# Editing a nanobody against the transcriptional regulator YqjI

Target, YqjI from Eubacteriales (possibly a single domain): MANRNLYRIEMLILKVLEEDDCYGYQLTQTIKEKTGGQIVLKEGTLYPVLYRLLDQGFITDRKELVGRRQTRVYYHLEPAGKEHLDKLIEDYYGLVDAIQCILGSR

Starting nanobody, numbered sequentially along its chain: QVQLVESGGGLVQAGGSLRLSCAASGIDLEDSLLGWYRQAPGKERELVAGIPVDEDDTYYADSVKGRFTISRDNAKNTVYLQMNSLKPEDTAVYYCAAKKVGSSSGFYWGQGTQVTVSS

In silico complex, binder last:
Amino acid sequence: MANRNLYRIEMLILKVLEEDDCYGYQLTQTIKEKTGGQIVLKEGTLYPVLYRLLDQGFITDRKELVGRRQTRVYYHLEPAGKEHLDKLIEDYYGLVDAIQCILGSR
Amino acid sequence: QVQLVESGGGLVQAGGSLRLSCAASGIDLEDSLLGWYRQAPGKERELVAGIPVDEDDTYYADSVKGRFTISRDNAKNTVYLQMNSLKPEDTAVYYCAAKKVGSSSGFYWGQGTQVTVSS
Repeated sequence: MANRNLYRIEMLILKVLEEDDCYGYQLTQTIKEKTGGQIVLKEGTLYPVLYRLLDQGFITDRKELVGRRQTRVYYHLEPAGKEHLDKLIEDYYGLVDAIQCILGSR
Repeated sequence: QVQLVESGGGLVQAGGSLRLSCAASGIDLEDSLLGWYRQAPGKERELVAGIPVDEDDTYYADSVKGRFTISRDNAKNTVYLQMNSLKPEDTAVYYCAAKKVGSSSGFYWGQGTQVTVSS
């Protein structure tokens, strides 16, 4: 897990799930749309994070039949996941604020 | 009780192939999120291939894409990892993992099978 970005990918995933339950493709598309195309998660990045969040109990999954015979797995944010999200957000802005002390105001 | 048993590991020359198998009991792999993980000495365990329940959603880590293929045989309740064009960097203990969709349990894990790729 060698994510070198200033943000944790799980923060973005959990934040999207805070608004609505989503399936995997919907998560990547929502993040891409909300960031104006700046953040596009590859499937090889998305699923390891989802599997970890499931194992940690931060999200849950469920199967839904959509359309005639298509099954999708939707993910849902749990209370423990919301607590984790809040800490991730706090850590992110803490880092941004610390760096801004050197860079100055924009 | 859930049990996952991996087999098929061993010693192979670089460029060779191995097929790993994971036979499951106590859990229906058809209704489960499936994964193969690997852990090399001194490194963290990484997910190298997975099958979500939706058959169209297989995925692979970049390091193995095009060389490894994950598959499932529902009649045998078994998941496979076909590993081709093996490299020394693929040397690791490989673990099968499964989680029933909708279950509050986490992932179940096998005991692992050693894959060693010599130069």

Every structure and binding outcome here is a computer prediction, with nothing measured at the bench.

## Design 1: G106D + F107I

Problem: The starting nanobody is the first template. In its CDR3, G106 grazes target D55, while F107 rests against target Y51 and D55 and makes a backbone hydrogen bond to D55. What do aspartate and isoleucine do here?

Solution: The design scores far below the template, with no reliable pose. An acid beside target D55 may be repelled, and isoleucine may fit poorly where the ring sat, but the effects cannot be separated.

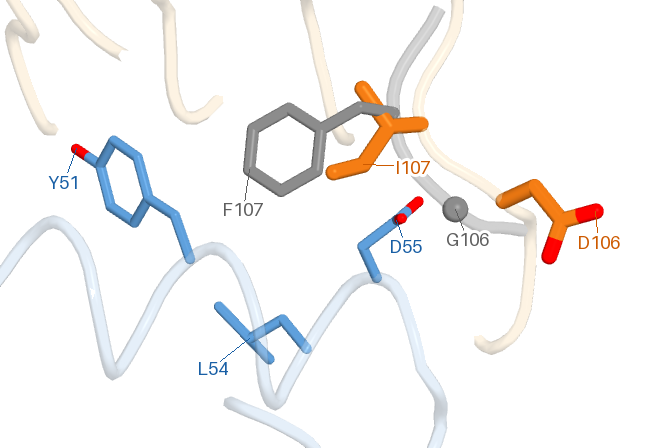
G106D + F107I near target Y51, L54 and D55, with old side chains in gray, new ones in orange and target residues in blue. Throughout, dashed lines are the polar contacts of just the one model drawn; the description keeps to bonds found in a majority of the models.

## Design 2: L34V + G35W + D57A + V101E

Problem: In CDR1, L34 bonds to target Y51 through its backbone and G35 brushes the same residue. CDR2's D57 lies near the like charge of target E43, and CDR3's V101 touches target D61, R62, K63 and V73. How do these edits fare together?

Solution: They score far below the template, and the nanobody docks differently. W35 meets target Y47, P48 and Y51, but V34 and A57 hold no stable contact and E101 only grazes target E43. The bulky tryptophan may force the move.

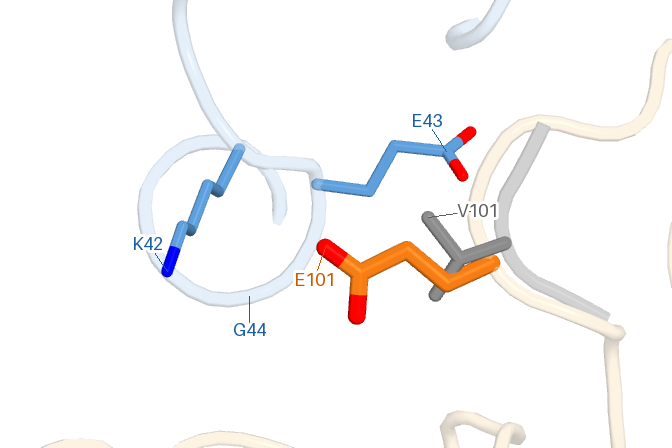
V101E with target K42, E43 and G44, the template superimposed on this design's pose.

## Design 3: L33M + G50E

Problem: CDR1's L33 leans on target Y51, which CDR2's G50 just reaches. How do methionine and glutamate compare?

Solution: No dependable pose emerges, and the pair scores far below the template. Crowding a charge against the tyrosine is a plausible cause, though methionine may contribute.

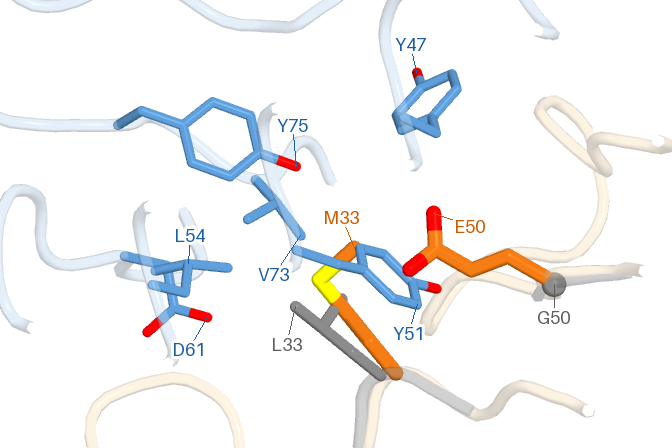
L33M + G50E overlaid on the template's pose, with target Y47, Y51, L54, D61, V73 and Y75.

## Design 4: V53A

Problem: V53 in CDR2 sits against target V73. What happens when it shrinks?

Solution: The design scores level with the template, which stays. A53 only skims target K63 and V73, but binder D54 gains a hydrogen bond to the V73 backbone, perhaps offsetting the lost packing.

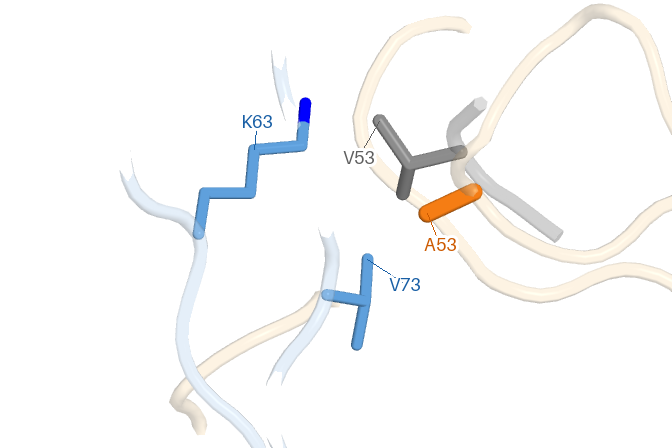
V53A beside target K63 and V73.

## Design 5: V101K

Problem: V101 lies across target D61, R62, K63 and V73. What does lysine make of this mixed surface?

Solution: Little changes in the score, so the template stays. K101 touches only target K63. Binder P52 replaces L33 against target Y51, and binder Y59 reaches target E43, which may compensate.

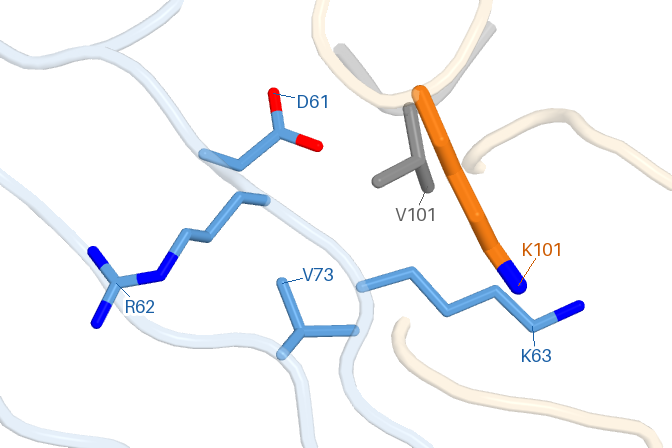
V101K with target D61, R62, K63 and V73.

## Design 6: L34P

Problem: The backbone of L34 hydrogen-bonds to target Y51. What is proline's effect?

Solution: It scores below the template. P34 has no lasting target contact. Proline lacks an amide hydrogen and restricts the backbone, either of which could cost the bond.

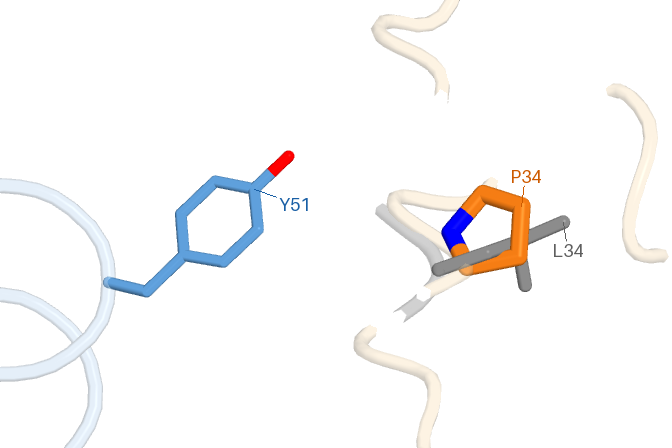
L34P beside target Y51.

## Design 7: P52I

Problem: P52 in CDR2 rests on target Y47. How does isoleucine compare?

Solution: This design scores above the template and replaces it. I52 keeps target Y47 and also reaches V73, so the branched hydrocarbon probably fills this nonpolar patch better.

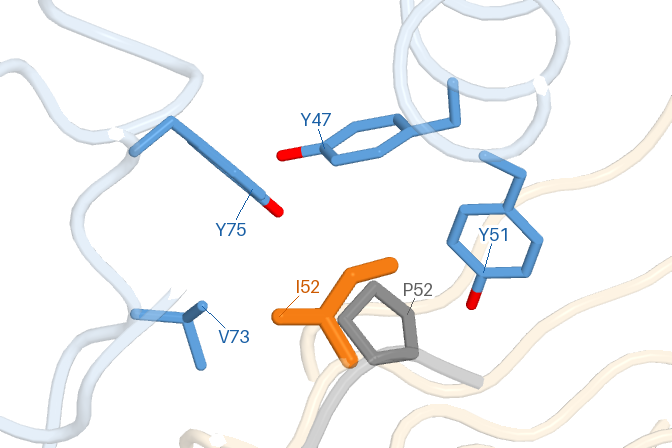
P52I among target Y47, Y51, V73 and Y75.

## Design 8: D28T + S105R

Problem: Neither D28 in CDR1 nor S105 in CDR3 touches the target consistently. Does changing them matter?

Solution: The pair scores above the template, and both edits carry forward. Neither new residue makes a stable contact, so contacts do not explain the gain. A more positive net charge is one possibility.

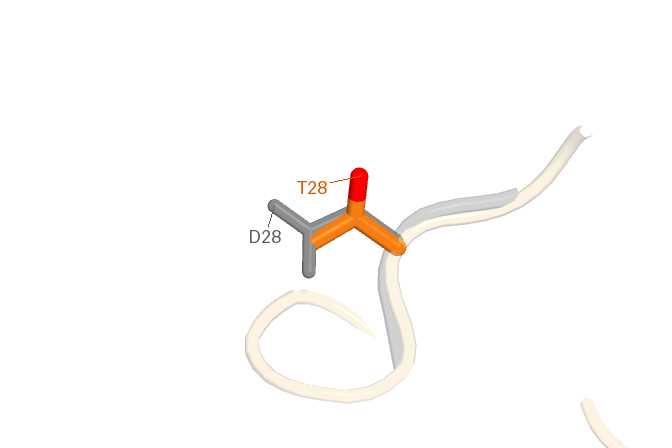
D28T, with no target residue near enough to draw.

## Design 9: T58R + G102K

Problem: CDR2's T58 brushes target E43, and CDR3's G102 makes a backbone hydrogen bond to target D61. What do basic residues do near these acids?

Solution: The result falls far below the template. R58 finds no regular partner, K102 keeps the backbone bond, and binder I52 gains target Y51. These contacts hardly explain the drop, though the loop may need glycine's flexibility.

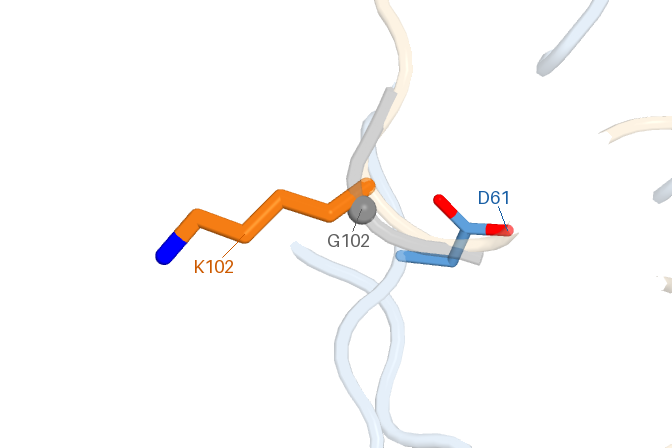
G102K beside target D61.

## Design 10: V53A + E55P + K100P + V101H

Problem: In CDR2, V53 touches target K63 and V73, while E55 has no fixed partner. In CDR3, K100 grazes target D61 and V101 lies against target D61, R62 and K63. What does this combination bring?

Solution: It scores above the template and takes over. H101 hydrogen-bonds to target D61 and touches K63, P55 meets target Q70, A53 skims target T71 and R72, and P100 still grazes D61. Binder Y37 and I52 gain target Y51, and binder E30 gains a backbone bond to target K63. Binder D31 loses its salt bridge, and binder L33 and I52 leave target V73. New bonds and stiffer loops may both help, but no single edit can be credited.

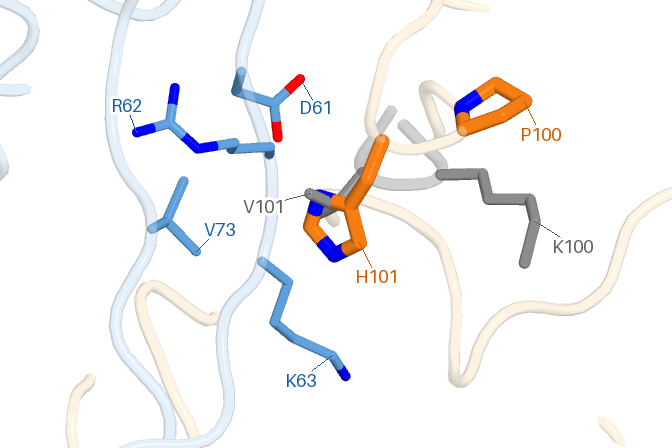
V101H and K100P with target D61, R62, K63 and V73.

## Design 11: T28D + L33I + H101I + R105S

Problem: T28 is clear of the target, L33 leans on target Y51, H101 bonds to target D61, and R105 brushes target D55. What follows from restoring the original residues at 28 and 105 and adding two isoleucines?

Solution: The design lands below the template. I33 touches target Y51 and D61, while D28 and S105 make no lasting contact. I101 packs well but cannot make histidine's hydrogen bond, and binder D54 loses its salt bridge to target K63. Those losses or the reversions could be responsible.

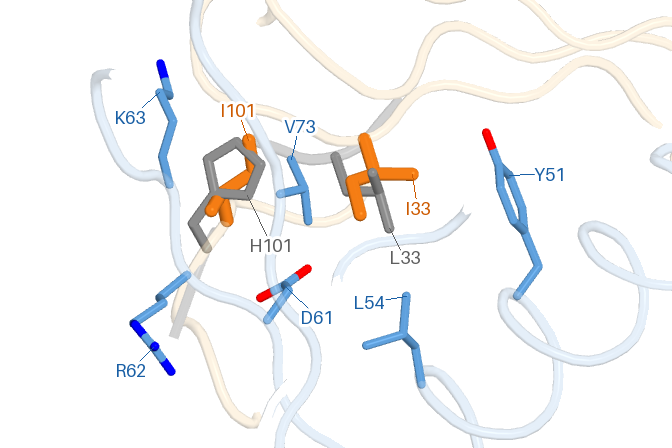
H101I and L33I with target Y51, L54, D61, R62, K63 and V73.

## Design 12: S104Q

Problem: S104 in CDR3 just reaches target G57 and T60. What does a longer polar side chain do?

Solution: It scores about even with the template and is not kept. Q104 bonds to the backbone of target G57 and lies against T60 and E78. Contacts at this edge apparently add little.

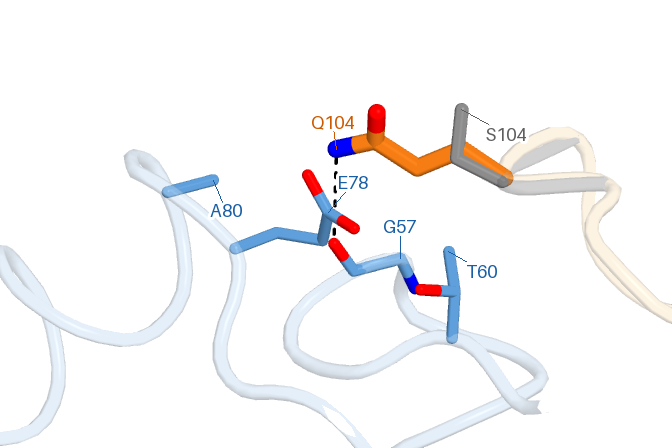
S104Q with target G57, T60, E78 and A80.

## Design 13: G50Y + I52K + P55G + H101N

Problem: G50 grazes target Y51, I52 sits on target Y47 and Y51, P55 meets target Q70, and H101 bonds to target D61. How does this set perform?

Solution: Far below the template is where it scores, without a trustworthy pose. Added bulk at 50 and a charge against the tyrosines are likely suspects, though neither is tested alone.

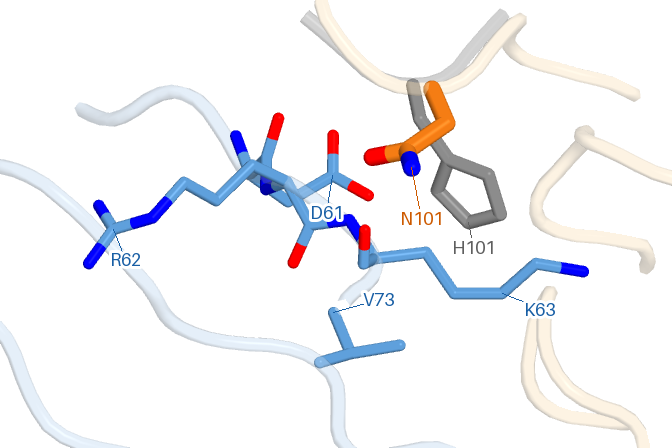
H101N overlaid on the template's pose, with target D61, R62, K63 and V73.

## Design 14: L33Q + D54N

Problem: L33 rests on target Y51. CDR2's D54 forms a salt bridge with target K63 and backbone bonds with target T71. How do two amides compare?

Solution: They score below the template. Q33 still touches Y51 and N54 still bonds to T71, but the salt bridge is gone and binder P55 leaves target Q70. The missing charge may matter, as may the more polar residue at 33.

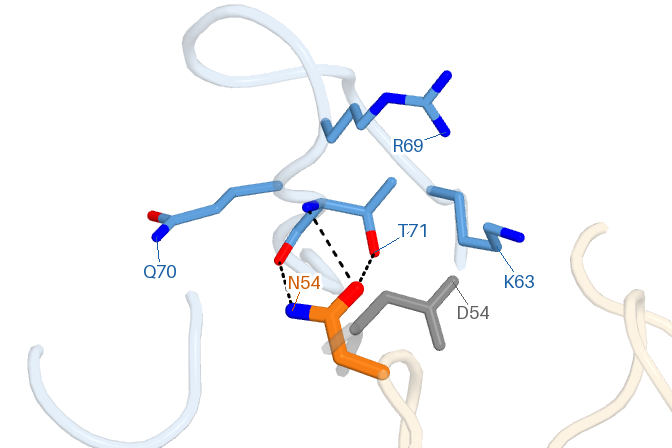
D54N with target K63, R69, Q70 and T71.

## Design 15: F107G

Problem: F107 packs against target Y51 and D55, and its backbone bonds to D55. What happens without the ring?

Solution: The score slips below the template's. G107 retains the backbone bond but not the packing. Binder Y37 also leaves target Y51, and binder K99 loses its salt bridge to target D61, suggesting that the ring steadies nearby contacts.

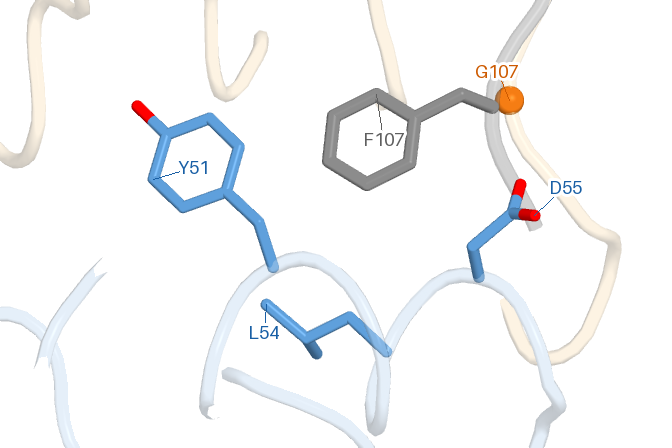
F107G with target Y51, L54 and D55.

## Design 16: L34Y + S103A

Problem: L34 bonds to target Y51 through its backbone, and CDR3's S103 brushes target T60. What do tyrosine and alanine change?

Solution: The design roughly ties the template, which stays. Both contacts persist, although binder L33, Y37 and I52 leave target Y51 and binder I51 gains a backbone bond to it. Position 34 seems to accept a larger side chain when its backbone bond survives.

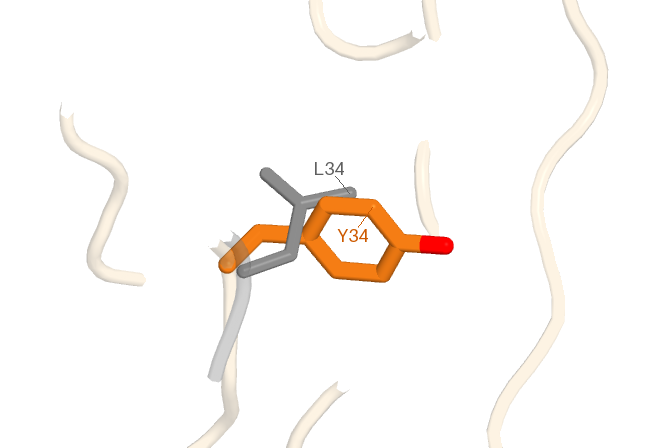
L34Y, with no target residue within drawing range.

## Design 17: P55L + Y59F + K99F + G102Y

Problem: In CDR2, P55 touches target Q70 and Y59 covers target E43, Y47 and P48. In CDR3, K99 lies on target L54 and pairs with target D61, to which G102 also bonds. What do more hydrophobic residues do?

Solution: They score far below the template and yield no credible pose. Phenylalanine cannot form the salt bridge, and tyrosine may distort the loop at 102, but the cause is unresolved.

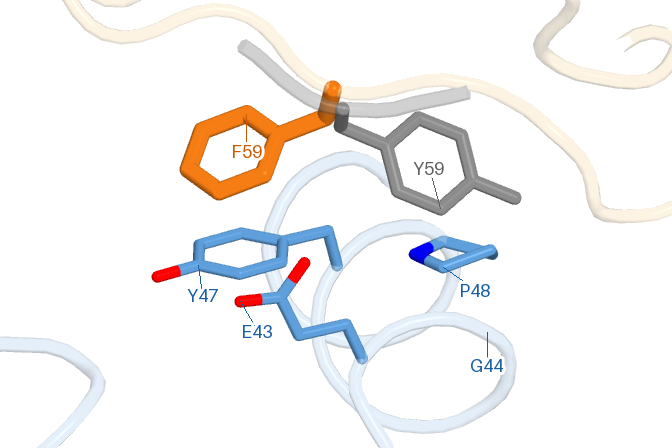
Y59F overlaid on the template's pose, with target E43, G44, Y47 and P48.

## Design 18: D54H + Y59H + S104L + F107K

Problem: D54 holds target K63 and T71, Y59 covers target E43, Y47 and P48, S104 grazes target G57 and T60, and F107 rests on target Y51 and D55. How does replacing them all turn out?

Solution: The design scores far below the template, and the pose shifts. H54 only skims target V73, and H59 keeps just target P48. L104 lies against target G57, T60 and E78, and K107 forms a salt bridge with target D55. These gains apparently cannot offset the lost anchor at 54 and the reduced aromatic packing.

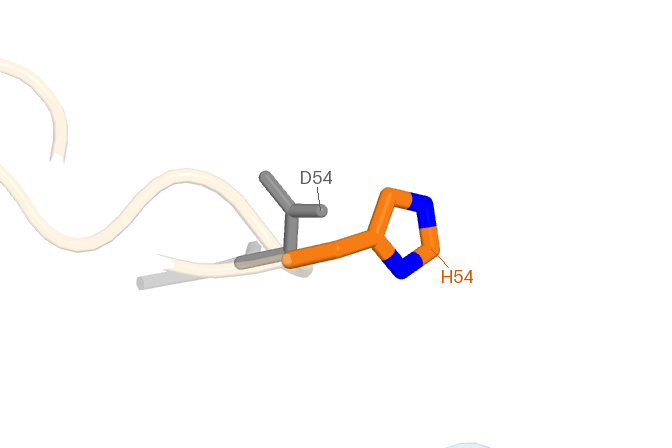
D54H, with the template superimposed on this design's pose and no target residue close enough to draw.

## Design 19: Y59H + F107K

Problem: Y59 lies on target E43, Y47 and P48, and F107 on target Y51 and D55. What do these two edits do by themselves?

Solution: They score below the template, though less severely than design 18, which implicates D54H, S104L or both in that larger fall. H59 touches target E43 and Y47 and bonds to Y51, while K107 again pairs with target D55. Binder Y37 leaves target Y51, and binder D54 loses its salt bridge. The new polar contacts seem a poor trade for the original rings.

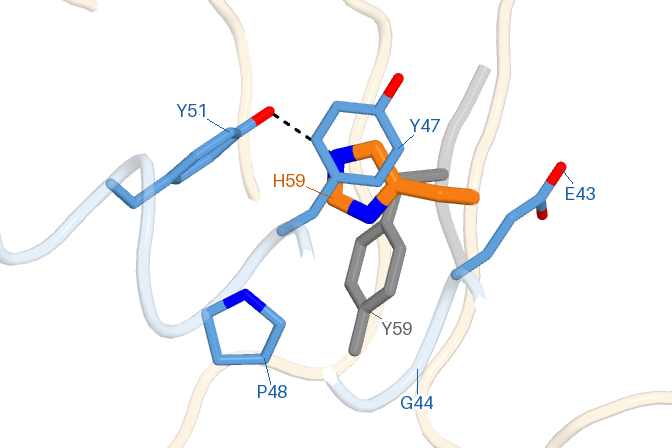
Y59H with target E43, G44, Y47, P48 and Y51.

## The final design

Design 10 is the best overall, carrying D28T + P52I + V53A + E55P + K100P + V101H + S105R. It scores far above the starting nanobody, and its interface is predicted with confidence.

Final sequence: QVQLVESGGGLVQAGGSLRLSCAASGITLEDSLLGWYRQAPGKERELVAGIIADPDDTYYADSVKGRFTISRDNAKNTVYLQMNSLKPEDTAVYYCAAKPHGSSRGFYWGQGTQVTVSS

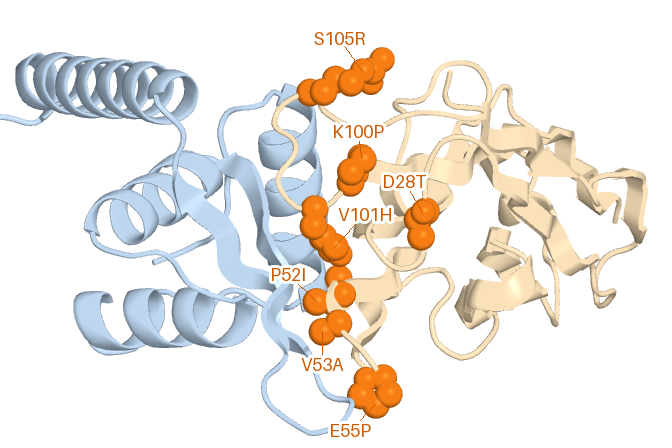
The final complex, with the target in pale blue, the binder in pale orange and side chains that differ from the start as orange spheres.

## What YqjI wants from a binder

The predictions favor nonpolar and aromatic cover over the target's helical Y47, P48 and Y51. Binder L33, I52, Y59 and F107 provide it, along with framework Y37 and L47. Single edits support isoleucine over proline at 52 and phenylalanine over glycine at 107.

Along the target's strands, they favor matched polar partners. Binder D54 pairs with target K63 and bonds to T71, while binder K99, H101 and the G102 backbone engage target D61. Position 101 has some latitude, and so do 53 and 104. The binder's T28 and R105 are worth keeping together, although contacts do not explain their predicted benefit.

Avoid proline at binder position 34, whose backbone bonds to target Y51, and avoid stripping the ring from 107. Be wary of removing the acid at 54 or enlarging the binder's glycines at 35, 50, 102 and 106. Every design that enlarged one scores far below its template, although each also carries other edits.